The binder covered a largely helical surface on restriction endonuclease subunit S from Staphylococcus aureus, where exposed aromatic and aliphatic side chains lay among charged ones. Nothing here was measured: both the structures and the effects on binding were computed.

The target sequence was: MHLQQGLIRKIYIRITDIDEKSRKLNYQNLTTPDELNNKYKLKRNDILFARTGASTGKSYIHKEEKDIYNYYFAGFLIKFEIDEQNNPLFIYQFTLTSKYNKWVKVMSVRSGQPGINSEEYAKLPLVLPNKLEQQKIAEFLDRFDQQIELEKQKIEILQQQKKGLLQSMFI

The starting design, a three-helix minibinder, was: MTEKEAKEFVKALKKTRNKIVDNLASMEGKSSKKLKKKVIKIFDEQVKKIKTKNPELDKKFEENAKKLVKQIEKI

Folding the sequences together gives this model.
């Protein structure tokens, strides 16, 4: 038995493992797949879409690169590998727009059940700038989000300072 | 900077972010440069909606908002 073969942990991503608000992976209830199939393996910047159910149209971009994990997705998710002519982060941002959500509502009711298959997702109408501009836009949005986090951290610092002051008043 | 002031900046930034995302679908032929200008305009609009009954506090808030705009411009 080779113990080093067990050093890479395999993680199975289901729609329920993607947080509804943050769109980030929730590690608390992750499972390991019974069988390995490279068709279902995730790479950095792959985008998943929910195919059916109440979560139809929900998107996830895979950003995790922990060396000890291989990531796989469940059969109710559809994987798109973004073409090298386009920026994956920019495409993901488009799936957060209200225009996208309206498109999902229209497409999901066509069959009497909420659902969008792989062929239908591939027909998503996109008006794209060139790849360089897509990358600049995606980088700007990422840095803007970092600025939001910095401003949120100021709130935490001010709250800790207030707590310390109140404690000193009781001593 | 007060905790209330910091919370208002976070609210303004989050509203700006949401409006930017909704504008991506209409950015046919648009550049990252045009997006940055729109971000600054939207943020300024959100900040201007924040008023108190204290003119001195409003002035200091506007000064801090200008500093934040400069940081956004450097992105």
């Amino acid at each position: 038995m080779h113990l080093q073969q067990g050093l890479i942990r395999k993680i199975y991503i289901r729609i329920t493992d993607i947080d509804e608000k943050s769109r980030k992976l929730n590690y608390q209830n992750l499972t390991t797949p019974d069988e390995l199939n490279n068709k279902y393996k995730l790479k950095r910047n792959d985008i998943l879409f929910a195919r059916t159910g109440a979560s139809t149209g929900k998107s996830y971009i895979h950003k995790e690169e922990k060396d000890i994990y291989n990531y796989y997705f469940a059969g109710f998710l559809i994987k798109f590998e973004i073409d090298e002519q386009n920026n994956p982060l920019f495409i993901y941002q488009f799936t957060l727009t209200s225009k996208y959500n309206k498109w999902v509502k229209v497409m999901s009711v066509r069959s009497g059940q909420p659902g969008i298959n792989s062929e239908e997702y591939a027909k998503l109408p996109l008006v794209l700038p060139n790849k360089l501009e897509q990358q600049k836009i995606a980088e700007f949005l990422d840095r803007f989000d970092q600025q939001i986090e910095l401003e949120k951290q100021k709130i935490e610092i001010l709250q800790q300072q207030k707590k310390g002051l109140l404690q000193s008043m009781f001593i | 900077m007060t905790e209330k002031e910091a919370k208002e900046f976070v609210k303004a930034l989050k509203k700006t972010r949401n409006k930017i995302v909704d504008n991506l679908a209409s950015m046919e032929g648009k550049s990252s440069k045009k997006l940055k200008k729109k971000v600054i305009k939207i943020f300024d609009e959100q900040v201007k909606k924040i008023k108190t009954k204290n003119p001195e506090l409003d002035k200091k808030f506007e000064e801090n908002a200008k500093k934040l705009v400069k940081q956004i411009e450097k992105i």

Below, residues numbered up to 75 belong to the binder and those from 90 upward to the target. Each mutant was compared with the parent, the best design up to that point.

The first mutant was Glu3→Met/Lys14→Tyr/Val21→Phe. In binder helix 1, Glu3 had hydrogen-bonded to the target's Gln159, Lys14 had rested on Ile148 near Lys152, and Val21 against Leu96 and Thr97. It scored far below the parent. No reliable binding mode emerged, leaving the cause open.

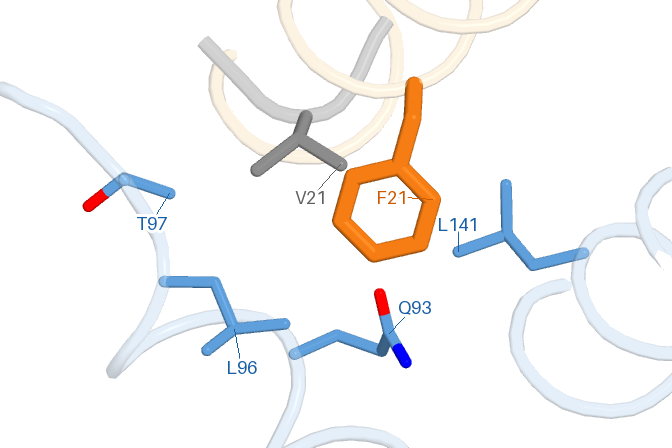
Val21→Phe beside target Gln93, Leu96, Thr97 and Leu141, with the old side chain gray, the new one orange and the target blue. Dashes in these pictures mark polar contacts in a single prediction; a bond that most other predictions lack is treated as absent in the text.

Ala6→Met/Val10→Gln/Ser31→Lys replaced a valine lying against Glu151, Lys152 and Ile155; Ala6 had only grazed Ile155 and Leu158, and loop residue Ser31 grazed Glu133. The modelled interface deteriorated sharply. The binder could not be placed confidently, perhaps because a polar amide suited the spot beside Ile155 poorly.

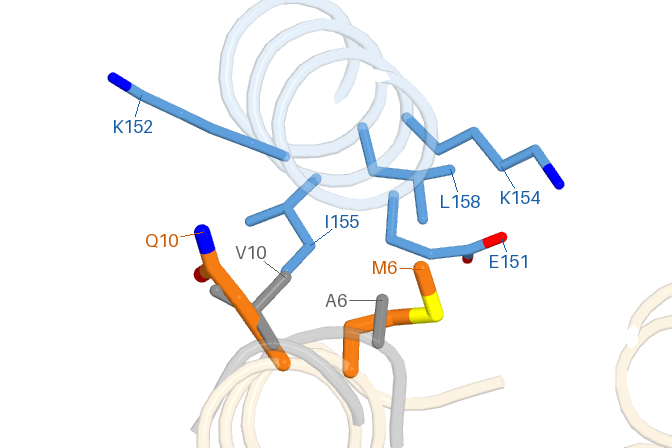
Val10→Gln and Ala6→Met near target Glu151, Lys152, Ile155 and Leu158.

Leu13→Phe/Ser32→Tyr/Leu68→Met touched all three helices. Leu13 had contacted Phe144, Ile148 and Glu151, Ser32 had hydrogen-bonded to Glu133, and Leu68 had met Gln147 and Glu151. A much weaker binder was predicted. Its placement was too uncertain to implicate any one change.

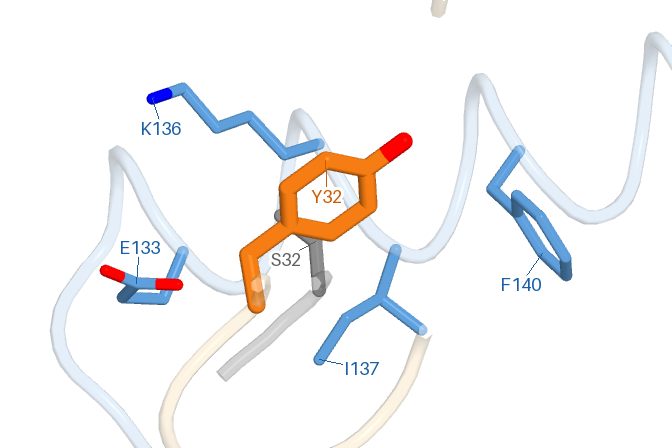
Ser32→Tyr near target Glu133, Lys136, Ile137 and Phe140.

Leu13→Ile/Lys14→Gln/Ser32→Arg revisited the leucine on Phe144, the lysine near Lys152 and the serine bonded to Glu133. This mutant fell far below the parent. Ile13 kept the leucine's partners, Gln14 removed a like-charge pairing and Arg32 formed a salt bridge with Glu133. However, the binder shifted and helix 2 lost contact with Ile137 and Phe140, which may have outweighed those gains.

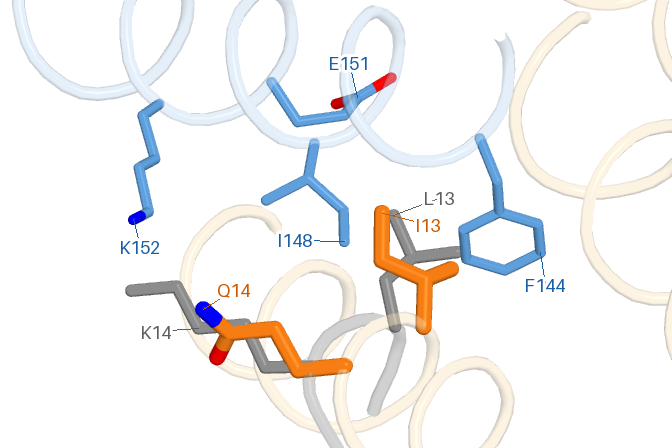
Leu13→Ile and Lys14→Gln beside target Phe144, Ile148, Glu151 and Lys152.

In Phe9→Leu/Gln71→Phe/Ile75→Leu, Phe9 had lacked a steady partner, Gln71 in helix 3 had hydrogen-bonded to Gln147, and the terminal Ile75 had lain on Phe140 and Arg143. The modelled interface improved, and this became the parent. Leu9 reached Glu151, Phe71 settled against Phe140 and Arg143, and Leu75 covered Lys136 and Phe140, its backbone bonding to Lys136. Better burial of the target's Phe140 ring was a plausible contributor.

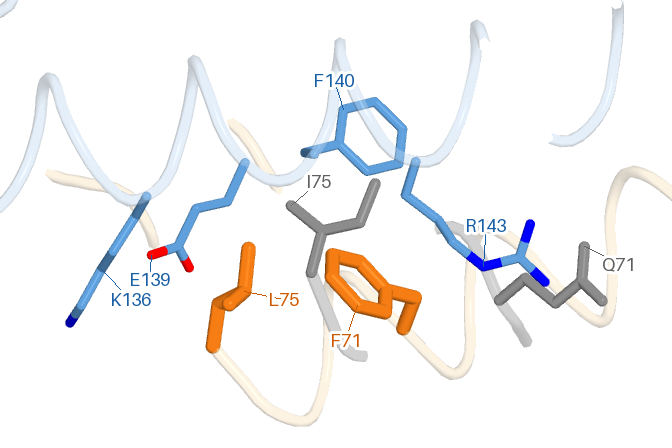
Ile75→Leu and Gln71→Phe beside target Lys136, Glu139, Phe140 and Arg143.

Glu3→His/Ser32→His/Phe71→Gln altered the hydrogen-bond partners of Gln159 and Glu133 and removed the new ring from Phe140. It scored level with the parent, which was retained. His3 lay along Ile155, Leu158 and Gln159, His32 kept the Glu133 bonds and added Ile137, and Gln71 only brushed Gln147. Either Phe71 mattered little or the histidines compensated.

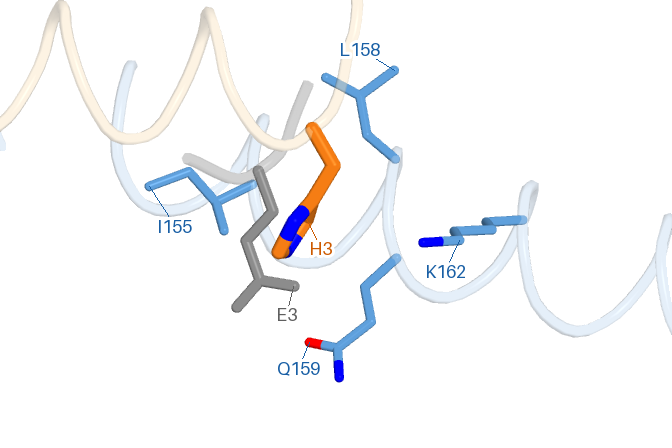
Glu3→His near target Ile155, Leu158, Gln159 and Lys162.

Met1→Ile/Glu28→Ser/Ser31→Arg involved only binder loop residues: Glu28 had leaned on Val127, while Met1 and Ser31 skimmed Leu158 and Glu133. The result was expected to be a far weaker binder. No dependable complex was obtained, and such sparse contacts hardly explained why.

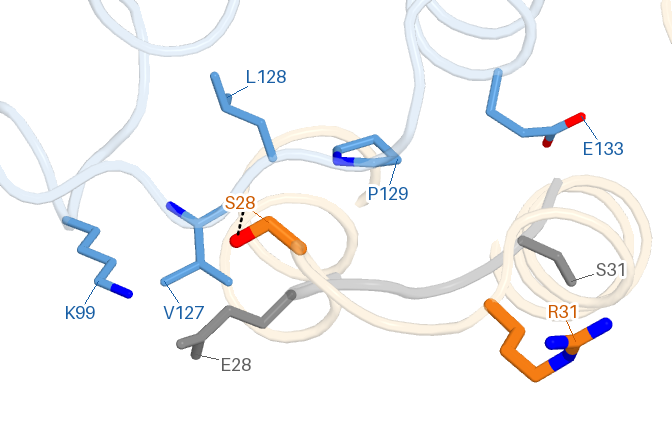
Glu28→Ser and Ser31→Arg near target Val127, Pro129 and Glu133.

Next came Glu3→Phe/Leu9→Phe/Asn64→Lys. Glu3 had bonded to Gln159, Leu9 had touched Glu151, and Asn64 in helix 3 had hydrogen-bonded to Gln147 and Glu151. The modelled interface deteriorated. Phe3 lay on Ile155 and Gln159, and Phe9 still met Glu151. Lys64 gained a salt bridge to Glu151 but approached Lys154, so repulsion and lost hydrogen bonds may have outweighed it.

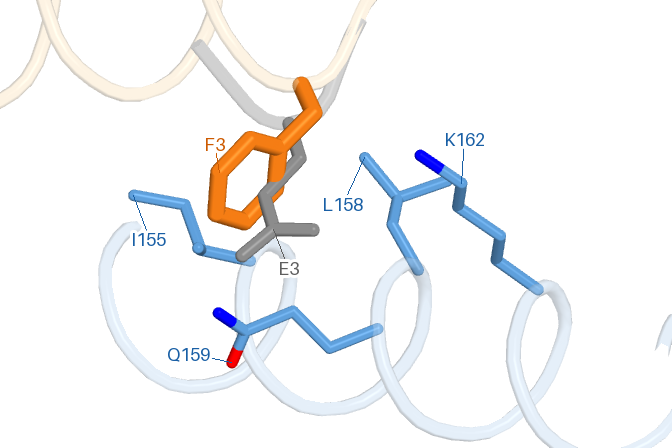
Glu3→Phe near target Ile155, Leu158, Gln159 and Lys162.

Ile20→Leu/Leu24→Thr/Glu28→Met changed residues that had rested on Phe140 and Phe144, on Phe90 and Gln93, and on Val127, respectively. It scored well below the parent. With no trustworthy arrangement to inspect, reduced hydrophobic cover from the smaller threonine was only a guess.

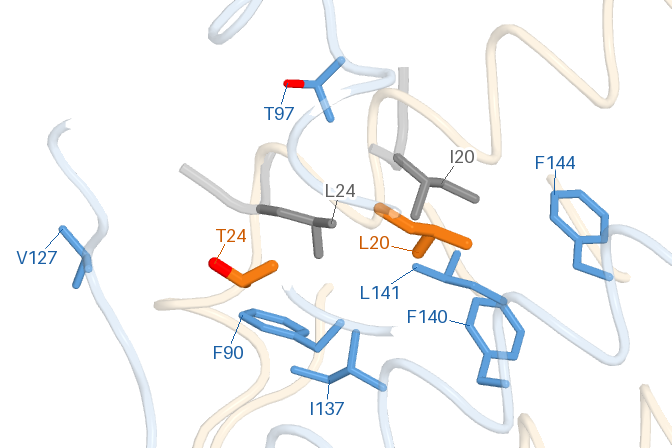
Leu24→Thr and Ile20→Leu near target Phe90, Ile137, Phe140 and Phe144.

Phe43→His/Leu68→Met/Ile72→Val concerned the same aromatic patch. Phe43 in helix 2 had touched Phe144, Leu68 now spanned Phe140, Arg143 and Phe144, and Ile72 met Phe140. Predicted binding was much weaker. The binder found no clear position; greater polarity and altered shape may have spoiled the fit around these rings.

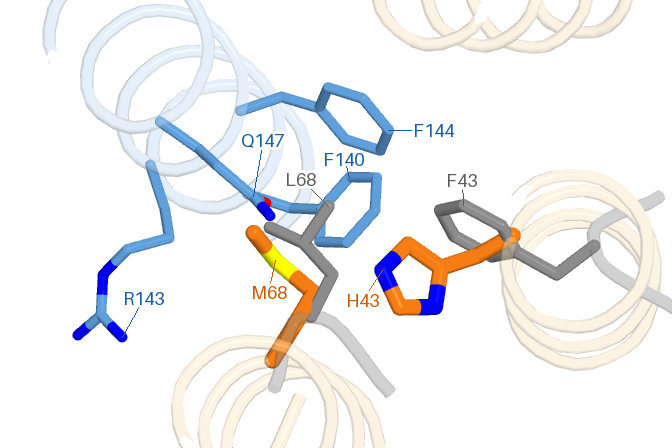
Leu68→Met and Phe43→His beside target Phe140, Arg143, Phe144 and Gln147.

With Glu28→Asp/Gly29→Ala/Phe71→Ala, the residues replaced were the glutamate on Val127, a glycine skirting Val127 to Pro129, and the ring on Phe140 and Arg143. The modelled interface deteriorated badly. Neither loop residue held a steady contact, Ala71 scarcely reached the target, and the binder moved, breaking Ser32's bonds to Glu133. Since losing Phe71 had been tolerated earlier, the loop changes were suspect.

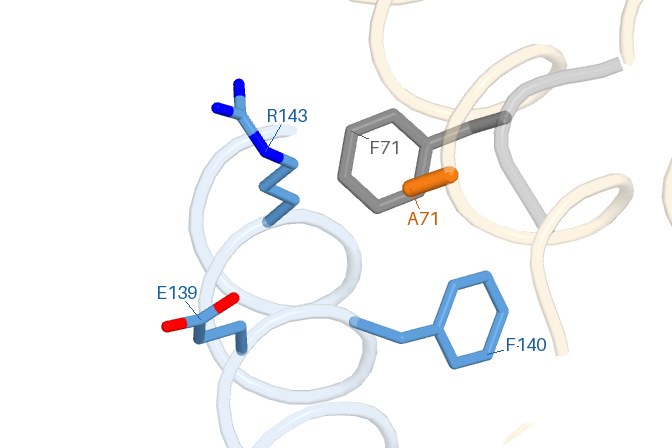
Phe71→Ala beside target Glu139, Phe140 and Arg143.

In Asp22→Leu/Glu28→Asp/Ile72→Val, Asp22 of helix 1 had hydrogen-bonded to the Ser98 backbone, Glu28 had touched Val127, and Ile72 had touched Phe140. This scored far below the parent. Val72 retained its partner, but Asp28 again lost Val127, and Leu22 lay against Lys99. Leucine's side chain cannot accept a hydrogen bond, which probably added to the cost.

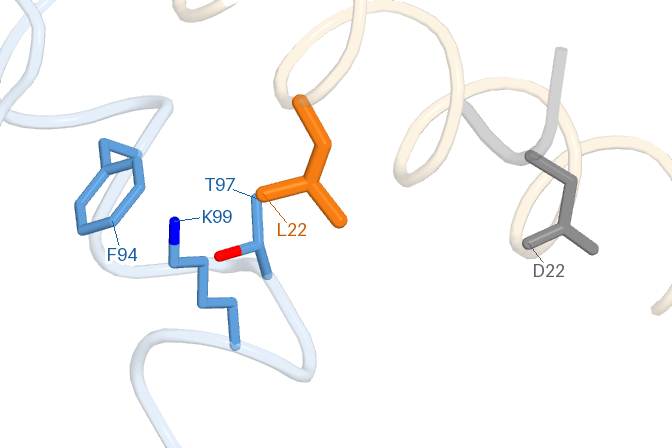
Asp22→Leu near target Phe94, Thr97 and Lys99.

Asp22→Ala/Leu35→Ser/Leu68→Arg removed the Ser98 partner, a helix 2 leucine on Ile137, and the leucine across Phe140, Arg143 and Phe144. It was expected to bind much more weakly. No convincing complex appeared, though lost hydrophobic packing and a positive charge beside Arg143 were both plausible liabilities.

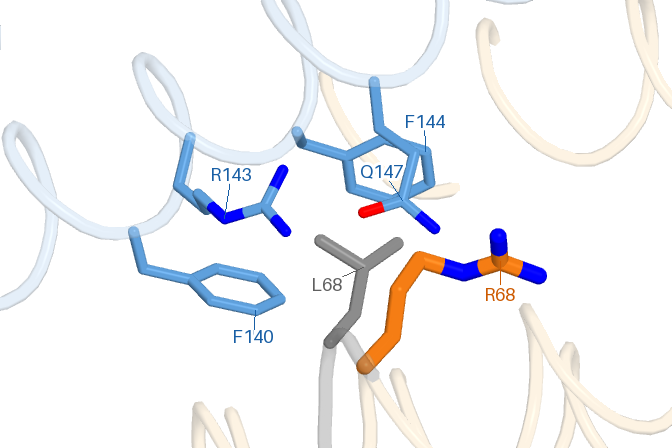
Leu68→Arg beside target Phe140, Arg143, Phe144 and Gln147.

Arg17→Lys/Val21→Ser/Ala25→Tyr ran along helix 1. Arg17 had bonded to Gln93 and formed a salt bridge with Asp145, Val21 had met Gln93, Leu96 and Leu141, and Ala25 had touched Lys99. The mutant scored above the parent and replaced it. Lys17 preserved the arginine's interactions, and Ser21 kept only Leu141. Tyr25 nestled among Phe90, Gln93, Phe94, Thr97, Leu126 and Leu141, hydrogen-bonding to the Phe90 and Phe94 backbone. A ring with a polar tip seemed to suit this pocket, perhaps given room by the smaller serine, although neither change was tested alone.

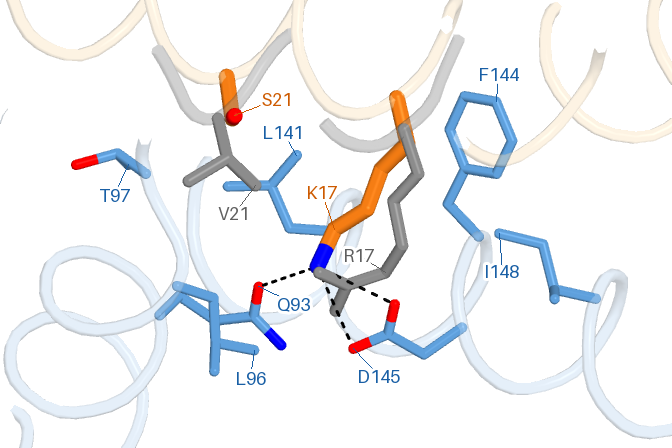
Arg17→Lys and Val21→Ser near target Gln93, Leu96, Leu141 and Asp145.

Lys14→Met/Leu68→Asp/Leu75→Ser replaced the lysine on Ile148, the leucine over Phe140 and Phe144, and the terminal leucine on Lys136 and Phe140. The modelled interface deteriorated greatly. Met14 kept Ile148 and Asp68 paired with Arg143, but Asp68 no longer reached Phe144 and Ser75 left Phe140. The salt bridge apparently could not repay the lost packing.

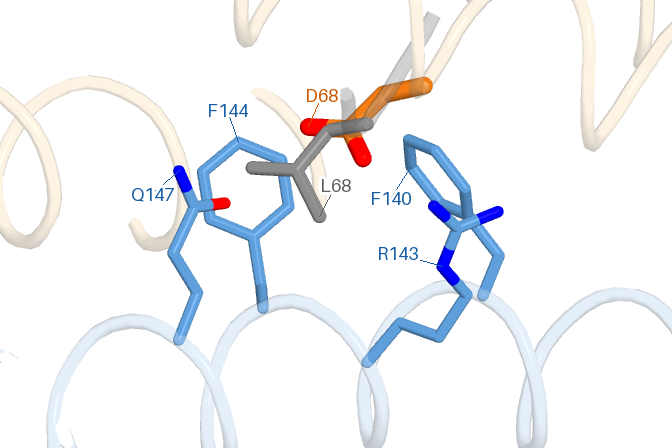
Leu68→Asp beside target Phe140, Arg143, Phe144 and Gln147.

Lys17→Glu/Ser21→Asp/Ile72→Gln changed the partners of Asp145, Leu141 and Phe140, respectively. A far weaker binder was predicted. Its position was unresolved, but acidic groups facing Asp145 and the nonpolar Leu141 would probably be unfavorable.

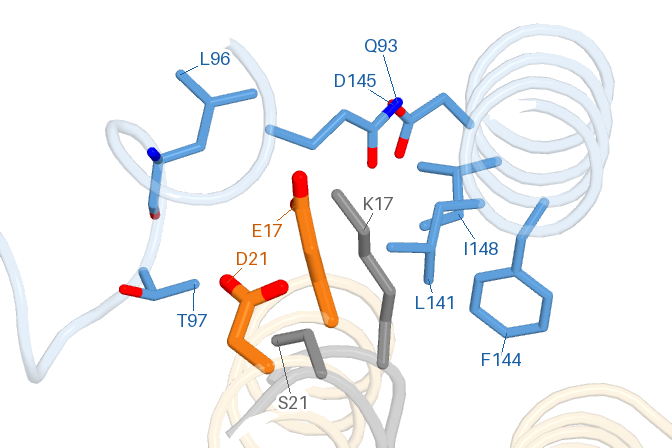
Lys17→Glu and Ser21→Asp near target Gln93, Leu141, Phe144 and Asp145.

In Lys14→Arg/Lys17→Ile/Leu75→Val, Lys14 had rested on Ile148, Lys17 had linked Gln93 and Asp145, and Leu75 had covered Lys136 and Phe140. The mutant scored far below the parent. Arg14 took over the Asp145 salt bridge, but Ile17 made only packing contacts and Val75 fell short of Phe140. Relocating the charge apparently did not make up for these losses.

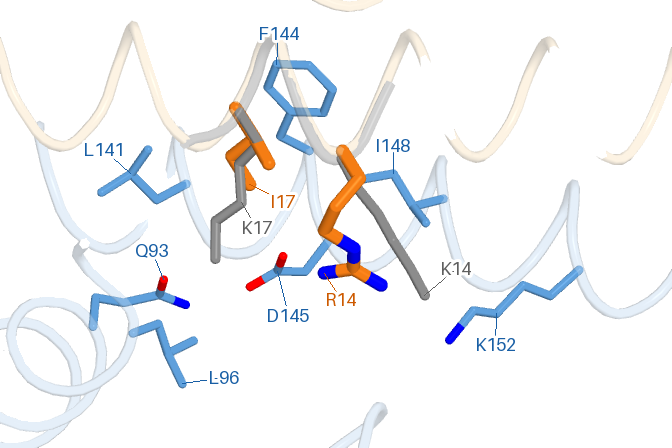
Lys17→Ile and Lys14→Arg near target Gln93, Phe144, Asp145 and Ile148.

The best design therefore combined Phe9→Leu/Gln71→Phe/Ile75→Leu with Arg17→Lys/Val21→Ser/Ala25→Tyr. It scored far above the start, with a confidently modelled interface.

Its sequence was: MTEKEAKELVKALKKTKNKISDNLYSMEGKSSKKLKKKVIKIFDEQVKKIKTKNPELDKKFEENAKKLVKFIEKL

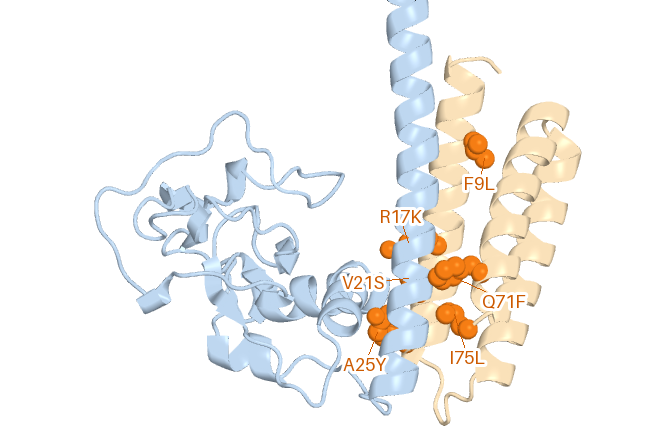
The final complex, target pale blue and binder pale orange, with side chains that differ from the start as orange spheres.

Because changes always came in groups, preferences at single positions remained inferences. The predictions favored hydrophobic binder residues at 13, 43, 68, 71, 72 and 75 around the target's Phe140 and Phe144, with Val10 on Ile155 and Leu35 on Ile137. They also favored tyrosine at 25 in the Phe90 and Phe94 pocket, alongside a small residue at 21. The preferred polar anchors were lysine or arginine at 17 for Gln93 and Asp145, Asp22 for Ser98, and Asn64 for Gln147 and Glu151, while positions 3 and 32 accepted histidine when Phe71 also reverted to glutamine. The predictions argued against charges at 68, acids at 17 and 21, shortening Leu75, replacing Glu28, and giving up hydrophobic packing for a new salt bridge.